A protein surface that mixes carboxylates with small and large nonpolar side chains asks two things of a binder: hydrogen bonds or positive charge for the acids, and close packing for the hydrocarbon between them. Such a site, formed by a helix, neighbouring strands and a loop, was the aim of a nanobody modelled against a secreted Streptomyces protein, or possibly one domain of it. All structures and all gains, losses and ties described here were computed, not measured.

Target sequence: MTAEWYVLIEEDTLKTENPDGVEVQLHRWMLVGMHHIGQDQAEAIAAAEDAALHYIPGVLARRARPGDEPARHVYLAQDGAWVALVRQRYRECHIRVTTARLVHSQEEKEAPPKSLKEKFRSLLEDPSPPVQPWTWTPPDKPE

Starting nanobody: EVQLVESGGGVVQPGGSLRLSCVASRIIGRIKSMAWYRQTPGNQRDWLATILATGVTVYADSVKGRFTVSRDNAKNTVYLQMNSLRPEDTALYYCRDLSSGYWGQGTLVTVSS

Here is the predicted structure of the unmutated complex.
Amino acid sequence: MTAEWYVLIEEDTLKTENPDGVEVQLHRWMLVGMHHIGQDQAEAIAAAEDAALHYIPGVLARRARPGDEPARHVYLAQDGAWVALVRQRYRECHIRVTTARLVHSQEEKEAPPKSLKEKFRSLLEDPSPPVQPWTWTPPDKPE
Amino acid sequence: EVQLVESGGGVVQPGGSLRLSCVASRIIGRIKSMAWYRQTPGNQRDWLATILATGVTVYADSVKGRFTVSRDNAKNTVYLQMNSLRPEDTALYYCRDLSSGYWGQGTLVTVSS
């Protein structure tokens, strides 16, 4: 199968949370862009560099004024990822841009709604155990 | 109108060298990210090397150490220096502007004794 290449953009943003009335600031890497490029890896790599050079994080873009140009340092890591520090008006944001192949895609399916007959029968029967959420467990090691 | 013109192909003996050129027209504007590909009959075009807008170069494993991509911004030209050529390098060589997607017409390289 021919590979489908994407450009992925992640931002390091500060998120304020207030558990139990205590304000904390957390760094969260958010996947903010998944841009389809096509089957040509070279094209995807060029697009990733273009994003690293030009993408403006939302936290900075919302505060931009006409004529602003942010300070920017762009690094190419040995593993091929672009890492950029973007700074404007005393705010900074780190971004990470990578190329990736899409290897699996599955659309959401909702279970069909129960019919009125099925809903009524469920009320008359003993409740079944709740459906367990999906969990992942490491495979057992062979001994 | 022709946007990219490759040149420098020809016949060379195994172990020889060639330098290909790709001149970008003013319609392309200032070159940014450019790549070289090659194609043999009945096969898809294979990517060989890229020079990115920043000057960073990336190579396919099959040509690392033998091929070097470079550019001359004053001439709006990208080069592919090919050394230690093998008969398997015989192909039609294309340049491509990765920003616009335009392809050149190709230049033929034949490596034969």

Residues are numbered sequentially along each chain, not by an antibody scheme. At the start, the nanobody's framework Y37 hydrogen-bonded to target D40, and W47 rested on target A42. In CDR3, R96 formed salt bridges with target D40 and E43, while L98 covered A42 and A46. In CDR2, L52 lay against target I45, A46, E49 and W82, A53 and T54 hydrogen-bonded to E49, and V56 met L76. Every mutation was in the nanobody, and each design was compared with the parent sequence, the best found up to that point.

The first design, S33V/L52F/L98R, was predicted to weaken binding greatly. No reliable complex emerged, so there were no new contacts to inspect. S33 in CDR1 had only grazed target A46 and E49, but both leucines had packed against the helix. A bulky ring at 52 or a charge over the target's alanines may have fitted poorly.

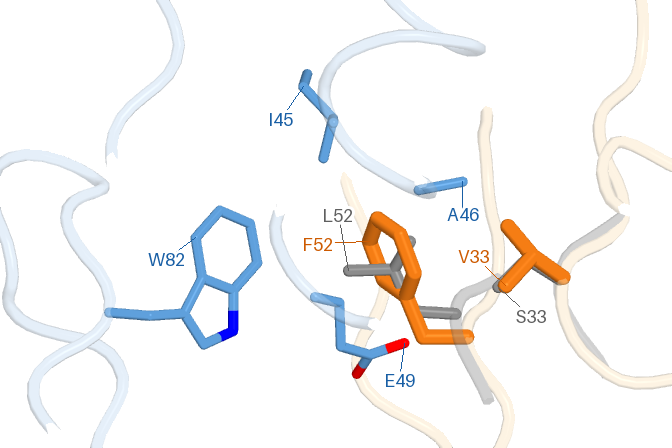
L52F and S33V laid onto the parent's pose near target I45, A46, E49 and W82, with old side chains gray, new ones orange and target residues blue. The close-ups each come from a single predicted structure, whose polar contacts are dashed; the text counts only contacts that most of the models share.

T54S/L98F was expected neither to help nor to hurt. Serine kept the hydrogen bonds to target E49 but, lacking threonine's methyl group, gave up the packing on E49 and L53. F98 extended its reach to target E43, while nanobody L52 lost touch with W82. Gains and losses may have cancelled, and the parent sequence stayed.

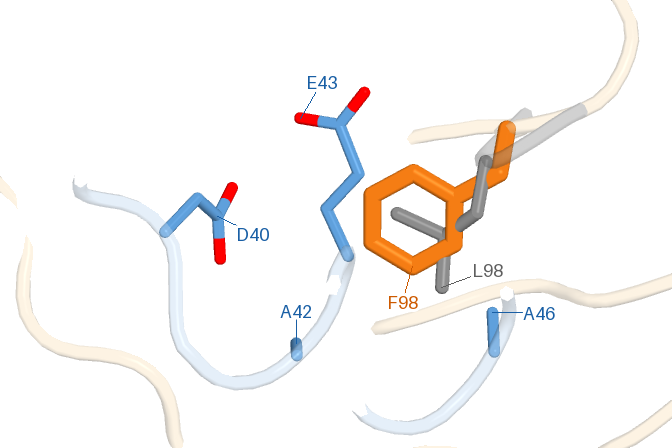
L98F beside target D40, A42, E43 and A46.

With L52A/V56S/L98S, the nanobody was far less likely to bind, by the model, and had no dependable pose. All three mutations shrank side chains that had covered nonpolar target surface, including I45, L76 and A42, so too little buried hydrocarbon was a plausible cause.

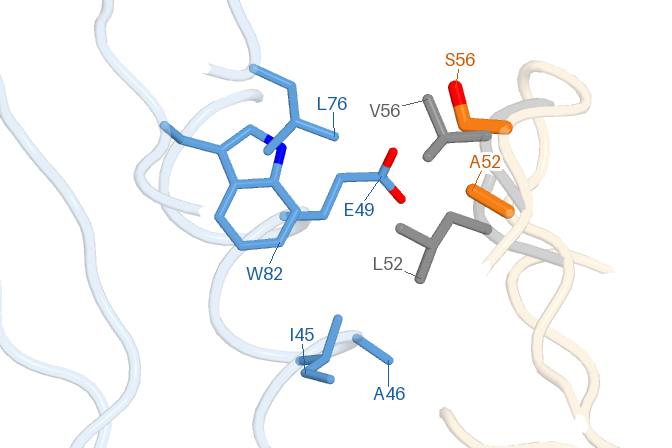
L52A and V56S laid onto the parent's pose near target I45, A46, E49, L76 and W82.

S33A/T54I was predicted to strengthen binding. A33 packed on target A46, which serine had barely reached. I54 lost the side-chain hydrogen bond to E49 but kept the backbone one, retained the packing on E49 and L53, and added W82. Extra nonpolar contact seemed to outweigh the lost bond, though neither mutation could be credited alone. Both entered the parent sequence.

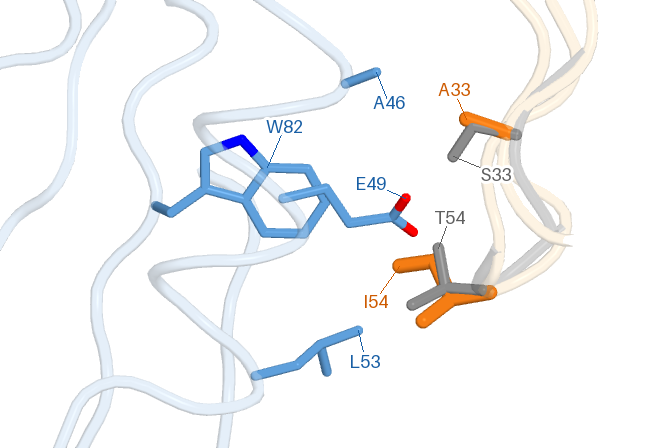
T54I and S33A with target A46, E49, L53 and W82.

Next came L52V/L98E, which was expected to hurt badly. The model could not place this nanobody with confidence. Valine may have been too short to span target I45, E49 and W82 as leucine had, and glutamate brought a negative charge close to the already acidic D40 and E43.

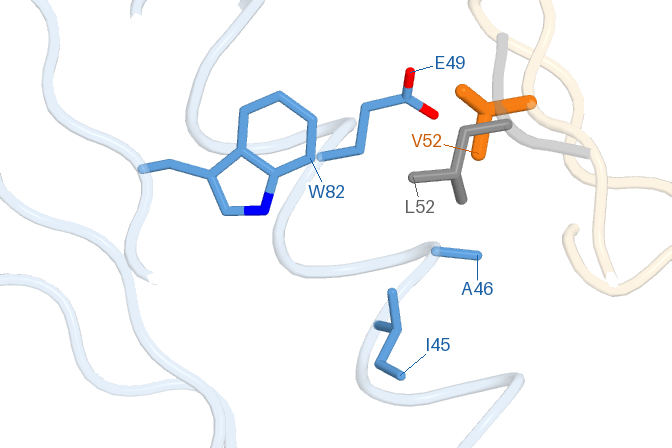
L52V laid onto the parent's pose near target I45, A46, E49 and W82.

I54S/V56I/L98F made binding more likely, by the model, and became the parent sequence. S54 traded its packing for a restored side-chain hydrogen bond to target E49. I56, one carbon larger than valine, touched W82 as well as L76, and F98 again reached E43, although A33 no longer packed on A46. Since S54 and F98 together had earlier been neutral, their value may have depended on I56 or A33 being present.

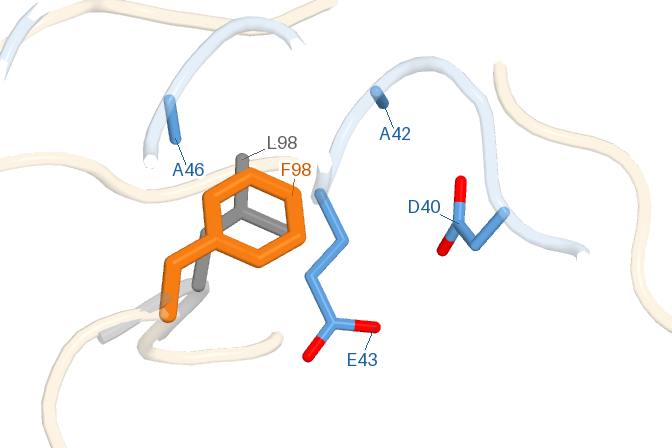
L98F in this design, next to target D40, A42, E43 and A46.

On its own, F98I was predicted to weaken binding. Isoleucine still met target A42 and E43 but not A46. Farther away, the backbone hydrogen bonds from nanobody A53 and S54 to E49 disappeared, while its W47 gained target Q41 and I45 and its V58 gained I45. This suggested that the broad aromatic ring had helped set the angle of the whole nanobody, and F98 was kept.

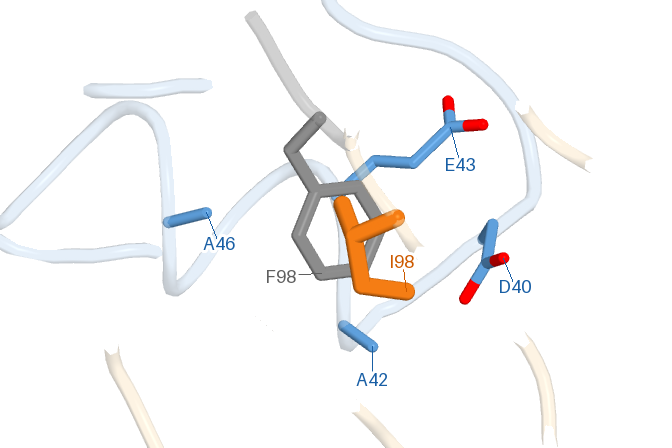
F98I near target D40, A42, E43 and A46.

For L52G/S54T/F98P, the prediction was much weaker binding, with no trustworthy pose. Glycine removed the side chain that had lain between the target helix and W82, while proline replaced the ring over A42, E43 and A46 and constrained the CDR3 backbone. Either could have been costly; threonine at 54 had been accommodated before.

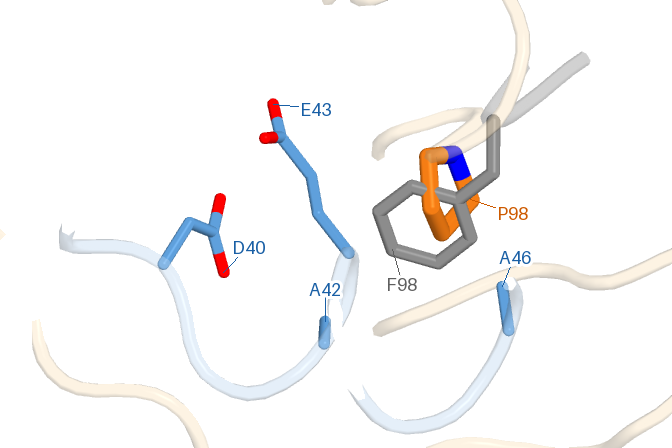
F98P near target D40, A42, E43 and A46.

A53P/S54T/F98L was expected to hurt, and was not adopted. Proline has no backbone NH to donate, and P53 lost the hydrogen bond to target E49. T54 bonded to and packed on E49 through its side chain, but its backbone bond was gone. L98 touched only A42, and nanobody W47 and V58 gained the same contacts as with F98I, hinting at a similar shift in pose.

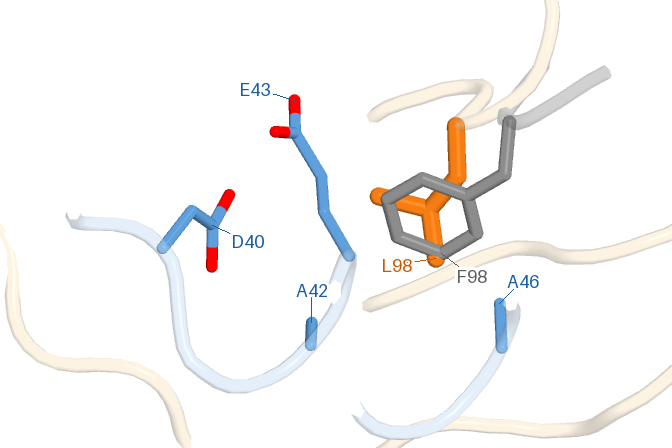
F98L alongside target D40, A42, E43 and A46.

The single mutation L52T was predicted to weaken binding sharply. Without leucine's packing on target I45, A46, E49 and W82, no convincing complex formed. Threonine is shorter, more polar and branched next to the backbone, so it probably could not fill the same space. Here a change at 52 was enough by itself to lose the pose.

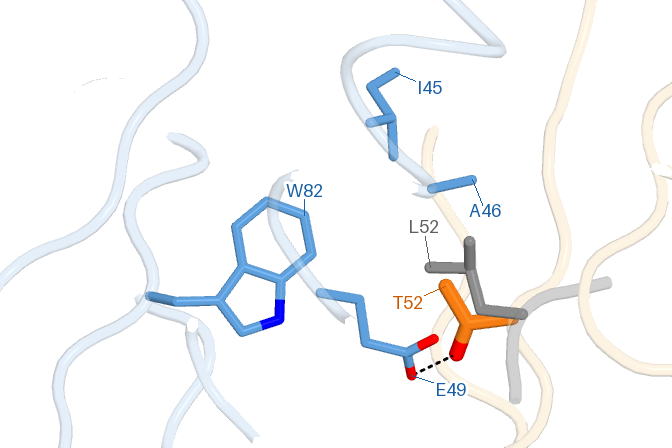
L52T among target I45, A46, E49 and W82.

A53T, also made alone, was expected to help. Threonine preserved the backbone hydrogen bond to target E49 and added packing on L53, which the parent's small S54 did not cover. The gain probably came from burying more of that leucine without sacrificing a polar contact. T53 joined the parent sequence.

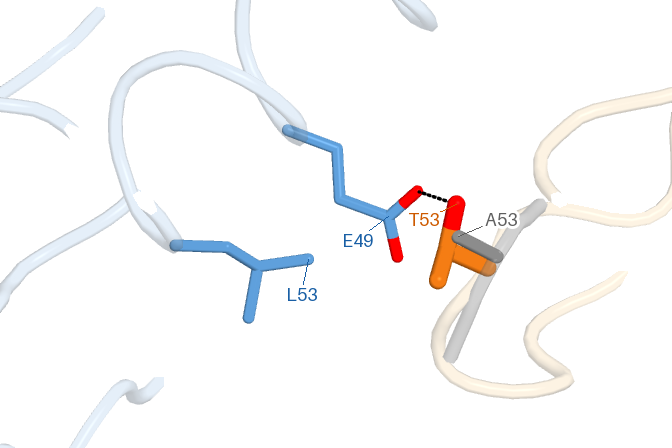
A53T with target E49 and L53.

By the model, L52I/I56A/F98R was much less likely to bind, and its position on the target was unresolved. Isoleucine has leucine's size but branches differently, alanine offered little to target L76 and W82, and arginine replaced the ring over the helix. A positive charge near E43 did not rescue the combination, although the damage could not be assigned to any one mutation.

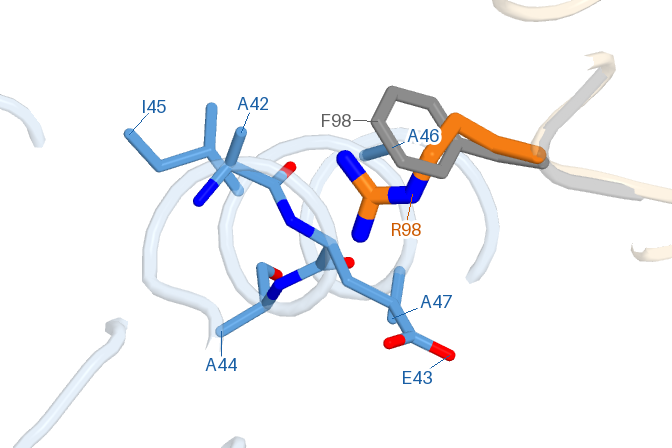
F98R laid onto the parent's pose near target A42, E43, I45 and A46.

A large predicted weakening of binding followed A33S/I56G/F98L. No pose was reliable, even with L52 intact. S33 and L98 had both been in the starting nanobody, which cast suspicion on the loss of I56 from target L76 and W82, perhaps compounded by losing the ring at 98.

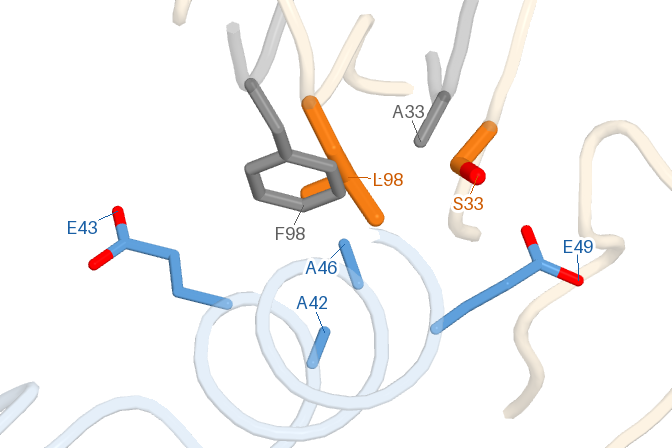
F98L and A33S near target A42, E43, A46 and E49.

S54T/I56G was expected to hurt severely. T54 kept the backbone and side-chain hydrogen bonds to target E49 and added packing on E49 and L53, whereas G56 made no consistent contact with the target. Uncovering L76 and W82 was therefore the likelier cause, possibly together with the flexibility that glycine gave CDR2.

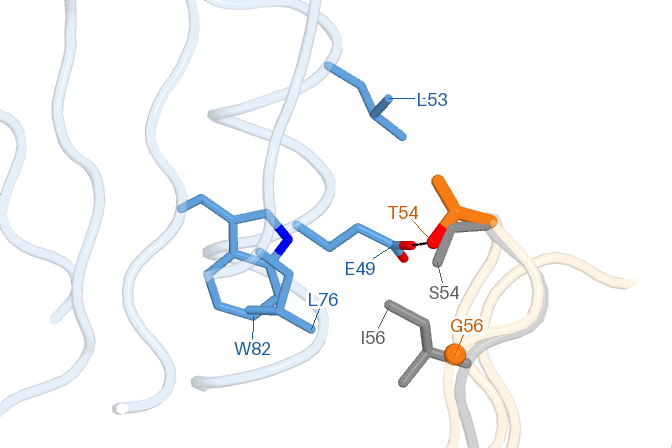
S54T and I56G with target E49, L53, L76 and W82.

L52M/R96Q left the nanobody far less likely to bind, by the model, which found no credible pose. Neutral glutamine could not reproduce the salt bridges to target D40 and E43, and flexible, unbranched methionine may have been a poor match for the space leucine had filled. The two effects could not be separated.

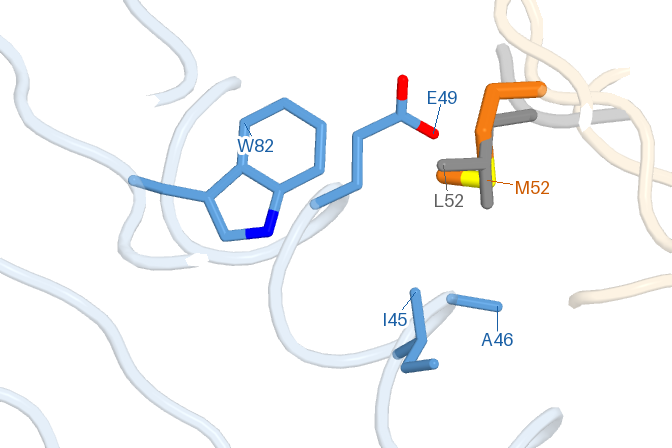
L52M laid onto the parent's pose near target I45, A46, E49 and W82.

The best design overall was thus the one produced by A53T, which differed from the start by S33A/A53T/T54S/V56I/L98F. It was predicted to bind much more strongly than the starting nanobody, though its modelled interface was only moderately confident.

Final nanobody: EVQLVESGGGVVQPGGSLRLSCVASRIIGRIKAMAWYRQTPGNQRDWLATILTSGITVYADSVKGRFTVSRDNAKNTVYLQMNSLRPEDTALYYCRDFSSGYWGQGTLVTVSS

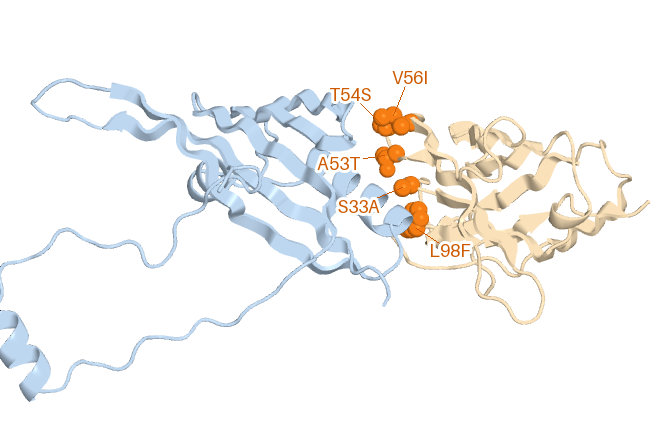
The whole final complex, with the target pale blue, the nanobody pale orange and side chains that differ from the start as orange spheres.

The predictions favored a nonpolar core flanked by partners for the target's acids. At its centre was nanobody L52, against target I45, A46, E49 and W82; every design that replaced it lost its pose, though only threonine was tested alone. They also favored a branched hydrophobe such as I56 over target L76 and W82, and an aromatic F98 across A42, E43 and A46, with a small residue at 33.

Target E49 was best served by backbone hydrogen bonds from nanobody positions 53 and 54, with T53 also covering target L53. Position 54 accepted either a hydroxyl or a hydrophobe, depending on its neighbours. At the other end, the best design retained Y37 on target D40, W47 on A42 and R96 on D40 and E43, although none was tested individually. The predictions argued against reshaping 52 or replacing the ring at 98 and, on the weaker evidence of combined mutations, against shrinking 56, proline at 53, a charge at 98 or a neutral residue at 96.